Student: The target is an archaeal protein containing a ribosomal protein eL8/eL30/eS12/Gadd45 domain.

Target sequence: MAKKKDVGEELKVLRQKVQDGKAIVGKERVLKQLKSGTLSKVFLSSNCPEKVKEDIQYYAQLAKIPVIELEQNNVELGLFCKKNYFISVVGSIGE

Starting nanobody, numbered sequentially: EVQLVESGGGLVQAGGSLRLSCVASGISVEDSILAWYRQPPGNERDWVATIGEDRIYYADSVKGRFTVSRDNAKNTLYLQMNSLEPEDTATYYCWDVEEYIWGQGTLVTVSS

The predicted pose of the binder on its target:
């Protein structure tokens, strides 16, 4: 059973990265950045498609980048990142 | 501290209407991303609707029947539920998407 407090703290980290302009949005861009080693974390929406989640987790494991599965769905994650489109994958840059 | 308190649930006949309230403290409903979720008995929580700064999104199962609105003066989020069906029976929760805060829930029972 996932702890809601832990997910809430990771969401605060993501909020800070969005405010700092250090959030990378979208599966293709996140995968590219995982290969370059510039990401610190990856965040997935609660309704991220299973195939997308598997690809992200595979490359994140190779890059030793943590993957956080949020309880927010892709609508909510899009709003959180201040976009008017839906987002299933977000990566953060920096420490 | 942020708190969300849902109310307005009850027993209603199919085809009826009900308005749920979510009174917020510690945040401004005008400036927050807020959501309604519901948990049918014995099932997982289902997304109902999310209201952001300038857009409201609804699940397909409730679109056209449910309406989300805000009353900034009362710092309250509303869910107007029309044309209720037995499948709408659930505990309804208000949720602050950014603060990761849930309310305690209010039970809606729709009888056939």
């Amino acid at each position: 059973m996932a702890k809601k407090k832990d997910v809430g703290e990771e969401l605060k980290v993501l909020r800070q990265k969005v405010q700092d302009g250090k959030a990378i949005v979208g599966k293709e861009r996140v995968l590219k950045q995982l290969k370059s080693g510039t990401l610190s974390k990856v965040f997935l929406s609660s309704n991220c498609p299973e195939k997308v989640k598997e690809d992200i987790q595979y490359y994140a494991q190779l890059a030793k980048i943590p993957v956080i599965e949020l309880e927010q769905n892709n609508v909510e994650l899009g709003l959180f990142c201040k976009k008017n489109y839906f987002i299933s994958v977000v990566g953060s840059i920096g420490e | 501290e942020v708190q969300l308190v849902e109310s307005g649930g009850g027993l209603v006949q199919a085809g009826g209407s009900l308005r749920l309230s979510c009174v917020a403290s510690g945040i401004s409903v005008e400036d927050s991303i807020l959501a309604w979720y519901r948990q049918p008995p014995g099932n997982e929580r289902d997304w109902v609707a999310t209201i952001g700064e300038d857009r409201i999104y609804y699940a397909d199962s409730v679109k056209g029947r449910f309406t989300v609105s805000r009353d900034n003066a009362k710092n309250t989020l509303y869910l107007q539920m029309n044309s209720l069906e037995p499948e709408d029976t659930a505990t309804y929760y208000c949720w602050d998407v950014e603060e990761y805060i849930w309310g305690q829930g209010t039970l809606v029972t729709v009888s056939s």

Tutor: The structures here are computed, and every judgment about binding is drawn from them rather than from measurement.

Student: What does D54G/Y100H do to the nanobody? D54 in CDR2 has no steady contact, while Y100 in CDR3 lies against target K4, V7, G8 and E71 and hydrogen-bonds to E71.

Tutor: Predicted affinity rises, and this variant becomes the running best. H100 keeps only the E71 contact and its hydrogen bond, G54 makes no lasting contact, and binder E53 now touches target L79. Glycine may let CDR2 settle differently, but neither mutation can be credited alone.

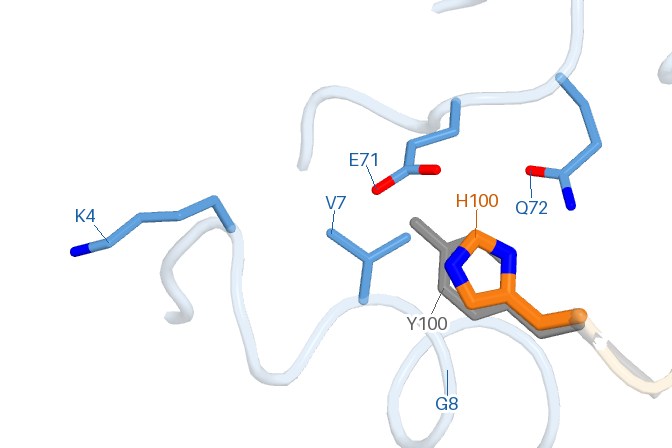
Y100H near target K4, V7, G8, E71 and Q72, with the old side chain gray, the new one orange and target residues blue. These views use one predicted model apiece and draw its polar contacts as dashes; the discussion ignores those that don't recur across predictions.

Student: And T50L? This CDR2 threonine sits against target E76 and hydrogen-bonds to it.

Tutor: That is predicted to destabilize the complex severely, and no reliable binding arrangement emerges. Leucine is larger and has no hydroxyl, so it probably crowds the carboxylate while depriving it of a partner.

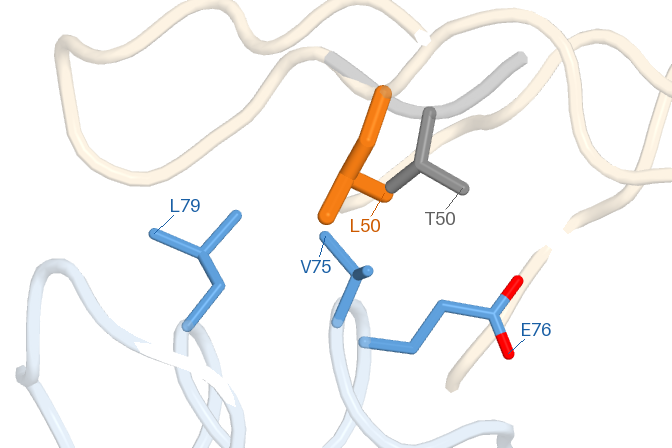
T50L beside target V75, E76 and L79.

Student: V97 in CDR3 contacts target Q72 and E76, with a backbone hydrogen bond to Q72. How does V97N fare?

Tutor: Predicted affinity falls sharply. N97 keeps the backbone bond and adds another hydrogen bond to Q72, but loses E76. Binder Y37 also stops packing against E76, and binder E98 loses its backbone bond to target R15. A new polar contact apparently cannot replace nonpolar packing here.

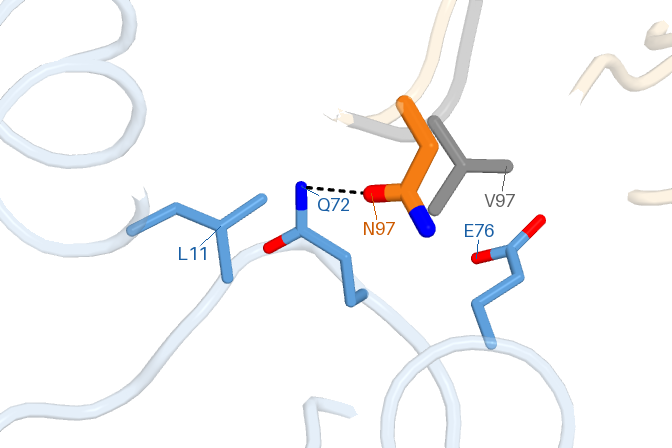
V97N with target L11, Q72 and E76.

Student: What about G52M/E53W/W95K/E98Q? In CDR2, G52 grazes target L79, while E53 touches L79 and forms a salt bridge with K82. In CDR3, W95 rests on target E71, Q72 and E76, and E98 contacts F80 and bonds through backbone to R15.

Tutor: The calculation strongly disfavors it and cannot place the nanobody with confidence. Losing the broad tryptophan ring is a plausible cause, as is crowding in CDR2, but the mutations cannot be separated.

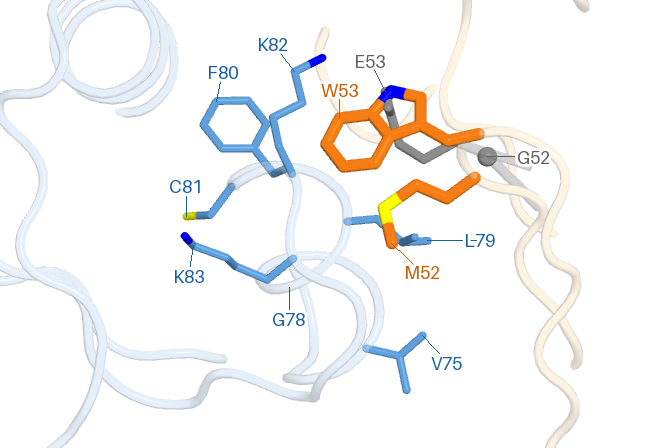
E53W and G52M overlaid on the earlier pose, with target V75 and G78 through K83.

Student: Suppose E53K reverses the charge that pairs with target K82, at a position that also touches L79?

Tutor: It is predicted to be harmless but no improvement, so the running best stands. K53 still touches L79, and the salt bridge is gone. That ion pair seems to contribute little, as is common where water can screen the charges.

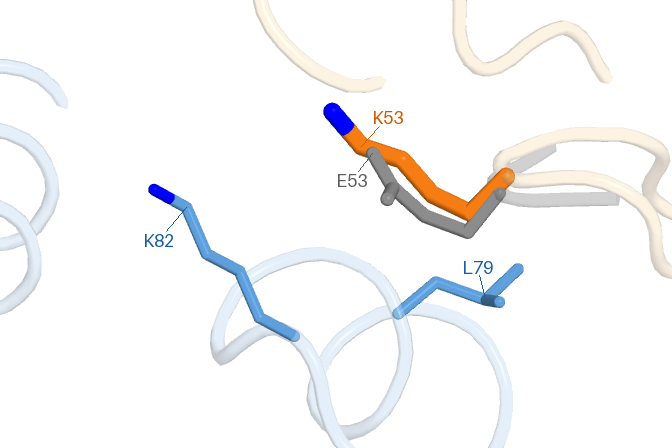
E53K next to target L79 and K82.

Student: How about T50I/R55V/W95Y/V97G? T50 bonds to target E76, R55 in CDR2 lies on L79 and N84, W95 covers E71, Q72 and E76, and V97 meets Q72 and E76.

Tutor: This is expected to hurt badly, and the modelled pose becomes uncertain. The hydroxyl at 50 disappears while positions 95 and 97 both shrink, which may leave target E76 poorly supported. No single mutation can be blamed.

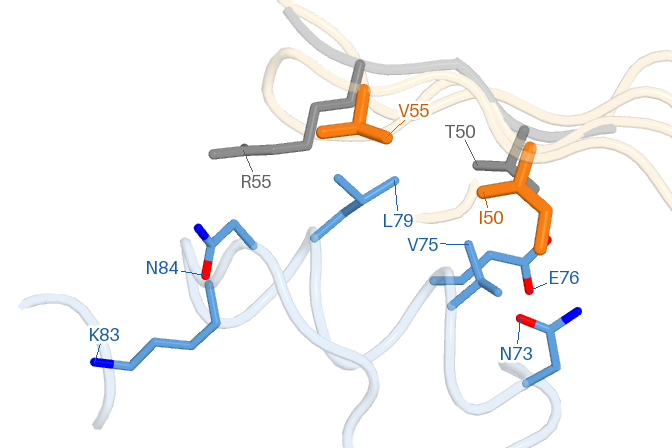
T50I and R55V superimposed on the earlier pose, with target N73, V75, E76, L79, K83 and N84.

Student: What if R55, which touches target L79 and N84, changes alone through R55L?

Tutor: Predicted affinity falls. L55 keeps L79 but no longer reaches N84, suggesting that a shorter, nonpolar side chain cannot span the same surface.

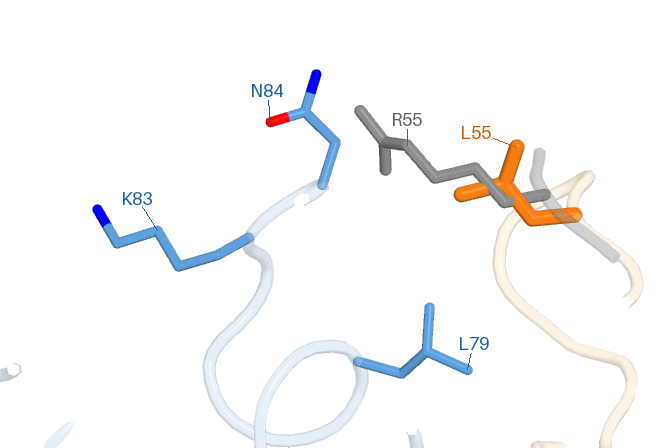
R55L with target L79, K83 and N84.

Student: And R55Q, putting a polar amide at that same contact with L79 and N84?

Tutor: The calculation disfavors this too. Q55 only brushes those residues, and binder E98 loses its backbone bond to target R15. Both replacements are shorter and uncharged, so arginine's reach, its charge or both may matter.

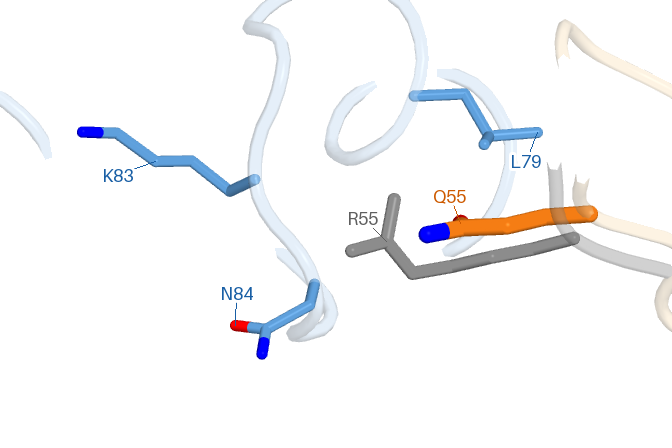
R55Q near target L79, K83 and N84.

Student: Y57 in CDR2 lies across target V75, L79 and F86. What happens with Y57Q?

Tutor: There is a large fall in predicted affinity. Q57 retains V75 and F86 but loses L79. Binder R55 gains a hydrogen bond to the target's K83 backbone, while the E98 backbone bond to R15 goes. An amide is probably a poor substitute for a ring on this hydrophobic patch.

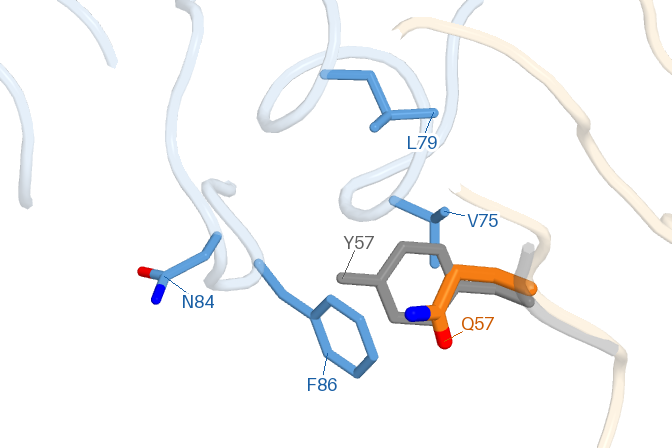
Y57Q among target V75, L79, N84 and F86.

Student: What does I33L/G52Y/R55K/E98D give? I33 in CDR1 rests on target L79, G52 skims it, R55 touches L79 and N84, and E98 meets F80 and R15.

Tutor: It is predicted to be very harmful, with no dependable pose. Three of these mutations are chemically conservative, yet they alter branching or reach, which could spoil a close fit. Their individual effects, and that of the tyrosine, are unresolved.

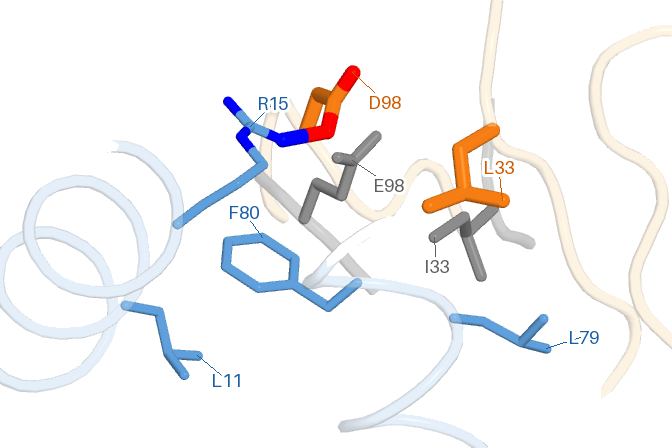
E98D and I33L with target L11, R15, L79 and F80.

Student: V97I adds one carbon to the residue that contacts target Q72 and E76. What does that do?

Tutor: It is predicted to stabilize the complex and becomes the running best. I97 preserves both contacts and the backbone bond to Q72. Binder T50 gains target L79 and H100 gains G8, though W95 loses E76 and E98 loses its backbone bond to R15. Isoleucine likely fills the space better while keeping valine's branched, nonpolar character.

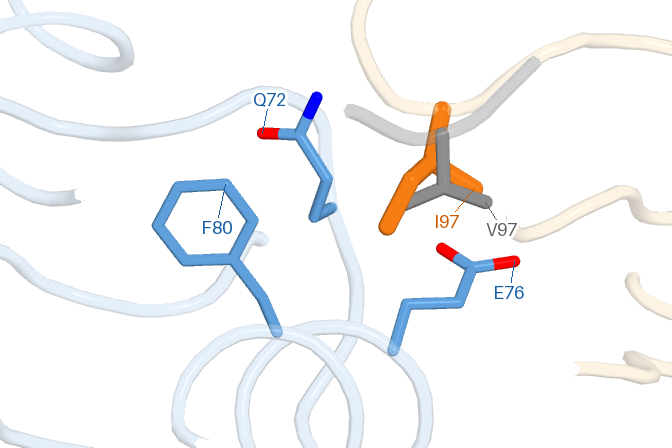
V97I beside target Q72, E76 and F80.

Student: From there, what about I33F/E53V/I97L/H100Y? I33 touches target L79, E53 meets L79 and K82, I97 meets Q72 and E76, and H100 now lies against V7 and G8.

Tutor: Predicted affinity falls steeply, and the binding mode is unclear. Tyrosine at 100 was accommodated in the starting design, so bulk at 33 or altered branching at 97 seems more suspect, although neither is isolated.

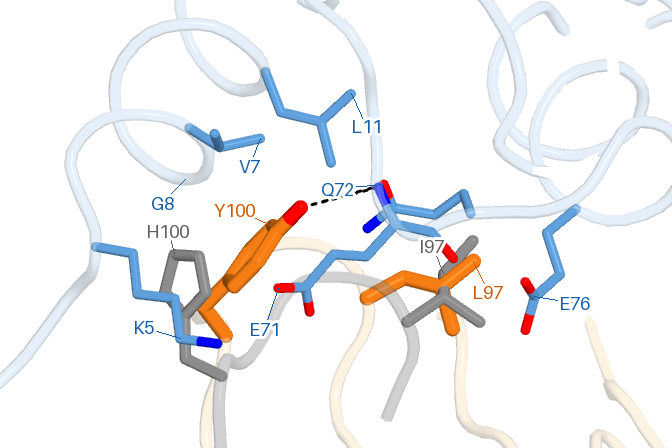
H100Y and I97L with target K5, V7, G8, L11, E71, Q72 and E76.

Student: And Y57A, trimming the side chain that covers target V75, L79 and F86?

Tutor: The calculation disfavors it heavily. A57 has only a faint contact with V75, and binder R55 again gains a bond to the target's K83 backbone. Together with the glutamine result, this suggests the patch needs a broad aromatic surface.

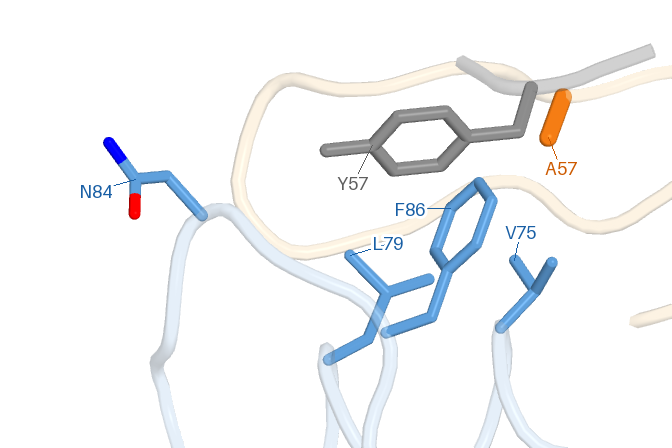
Y57A facing target V75, L79, N84 and F86.

Student: G52 makes only glancing contact with target L79. How does G52Y do alone?

Tutor: Predicted affinity is essentially unchanged, and the running best stays. Y52 packs against L79 and hydrogen-bonds to target K82, and binder R55 bonds to the K83 backbone. However, binder T50 and E53 lose L79, and E53 loses its salt bridge. The gains and losses appear to cancel.

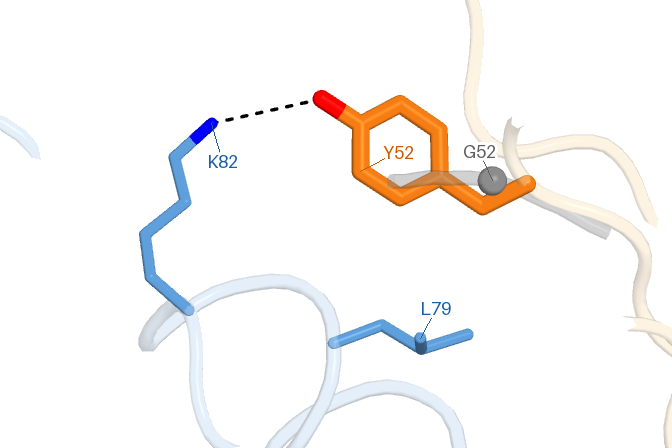
G52Y next to target L79 and K82.

Student: What about V29L/E30D/G52Y/I101E? G52 grazes target L79, while V29 and E30 in CDR1 and I101 in CDR3 have no steady contacts.

Tutor: This combination is expected to help, and it is the new running best. Y52 rests on L79, binder T50 and E53 again lose that contact, and the E53 salt bridge goes. The other three positions still make no lasting contact. Since G52Y alone was neutral, they probably contribute, but the contacts do not explain how.

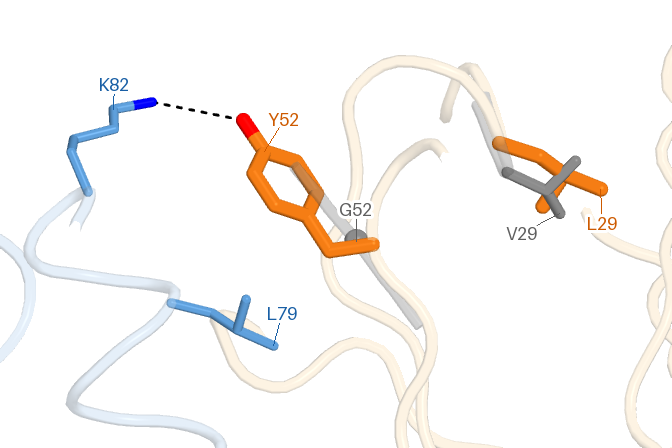
G52Y and V29L, with target L79 and K82.

Student: How does Y52V/R55H/I97V/H100D compare? Y52 lies on target L79, R55 now only brushes L79, K83 and N84, and I97 holds Q72 and E76. H100 rests against target K4 and K5 and hydrogen-bonds to their backbone.

Tutor: It is predicted to destabilize the complex greatly, leaving no trustworthy pose. Aspartate might seem suited to lysines, but it cannot ordinarily donate a hydrogen bond to backbone as histidine can. The variant also undoes V97I and shortens two CDR2 side chains, so the cause may be shared.

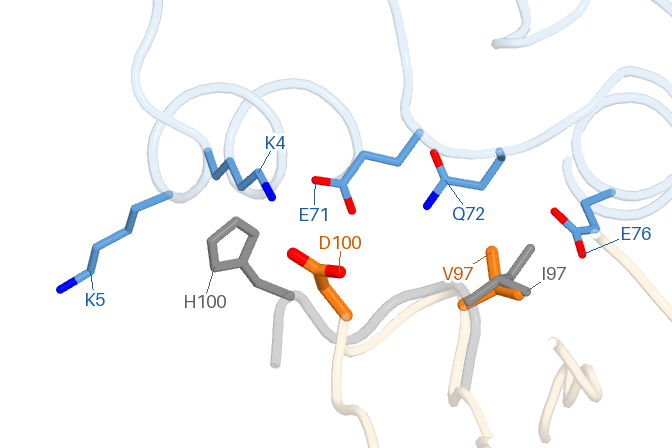
H100D and I97V laid over the earlier pose, with target K4, K5, E71, Q72 and E76.

Student: And I33V/I97H? I33 now contacts target L79 and F80, while I97 contacts Q72 and E76 and keeps its backbone bond to Q72.

Tutor: The pair is expected to hurt a great deal, and the nanobody has no well-defined placement. Valine may leave a gap at L79 and F80, and a polar ring may suit position 97 poorly, as asparagine did. Either could be responsible.

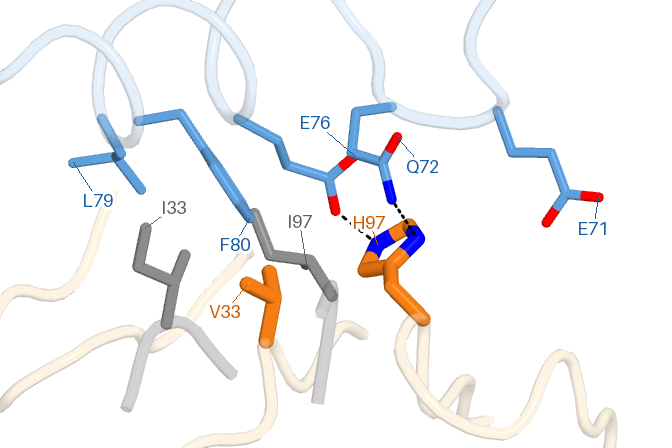
I97H and I33V with target E71, Q72, E76, L79 and F80.

Student: Which design is best overall?

Tutor: The one carrying V29L/E30D/G52Y/D54G/V97I/Y100H/I101E. Its predicted affinity is far above that of the start, and its interface is modelled with confidence.

Final sequence: EVQLVESGGGLVQAGGSLRLSCVASGISLDDSILAWYRQPPGNERDWVATIYEGRIYYADSVKGRFTVSRDNAKNTLYLQMNSLEPEDTATYYCWDIEEHEWGQGTLVTVSS

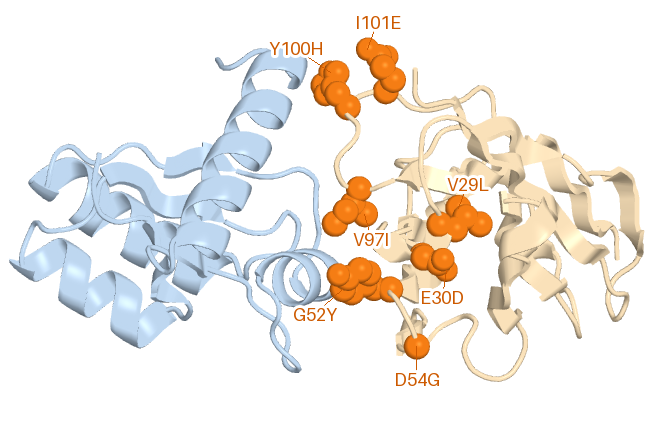
The final complex, with the target pale blue, the binder pale orange and side chains that differ from the start as orange spheres.

Student: So what does this target want from a binder?

Tutor: The predictions favor covering the helix that carries target V75, E76, L79 and F80. Its hydrophobic residues take aromatic or branched nonpolar partners: binder W47 on V75, Y57 across V75, L79 and F86, and I33 on L79 and F80. Target E76 takes hydrogen bonds from the hydroxyls of binder Y37 and T50.

Alongside, binder W95 covers target E71 and Q72, and isoleucine is the favored residue tried at 97, packing on Q72 and E76. In the final model, binder E98 pairs with target R15 and H100 bonds to the backbone of K4 and K5, though their separate contributions are uncertain. Arginine is preferred at binder 55, while 52 tolerates tyrosine and 53 either charge.

The calculations argue against leucine at 50, a polar side chain at 97, shortening R55 or removing the ring at 57. They also caution against trading close packing for an extra hydrogen bond, or changing several central contacts at once.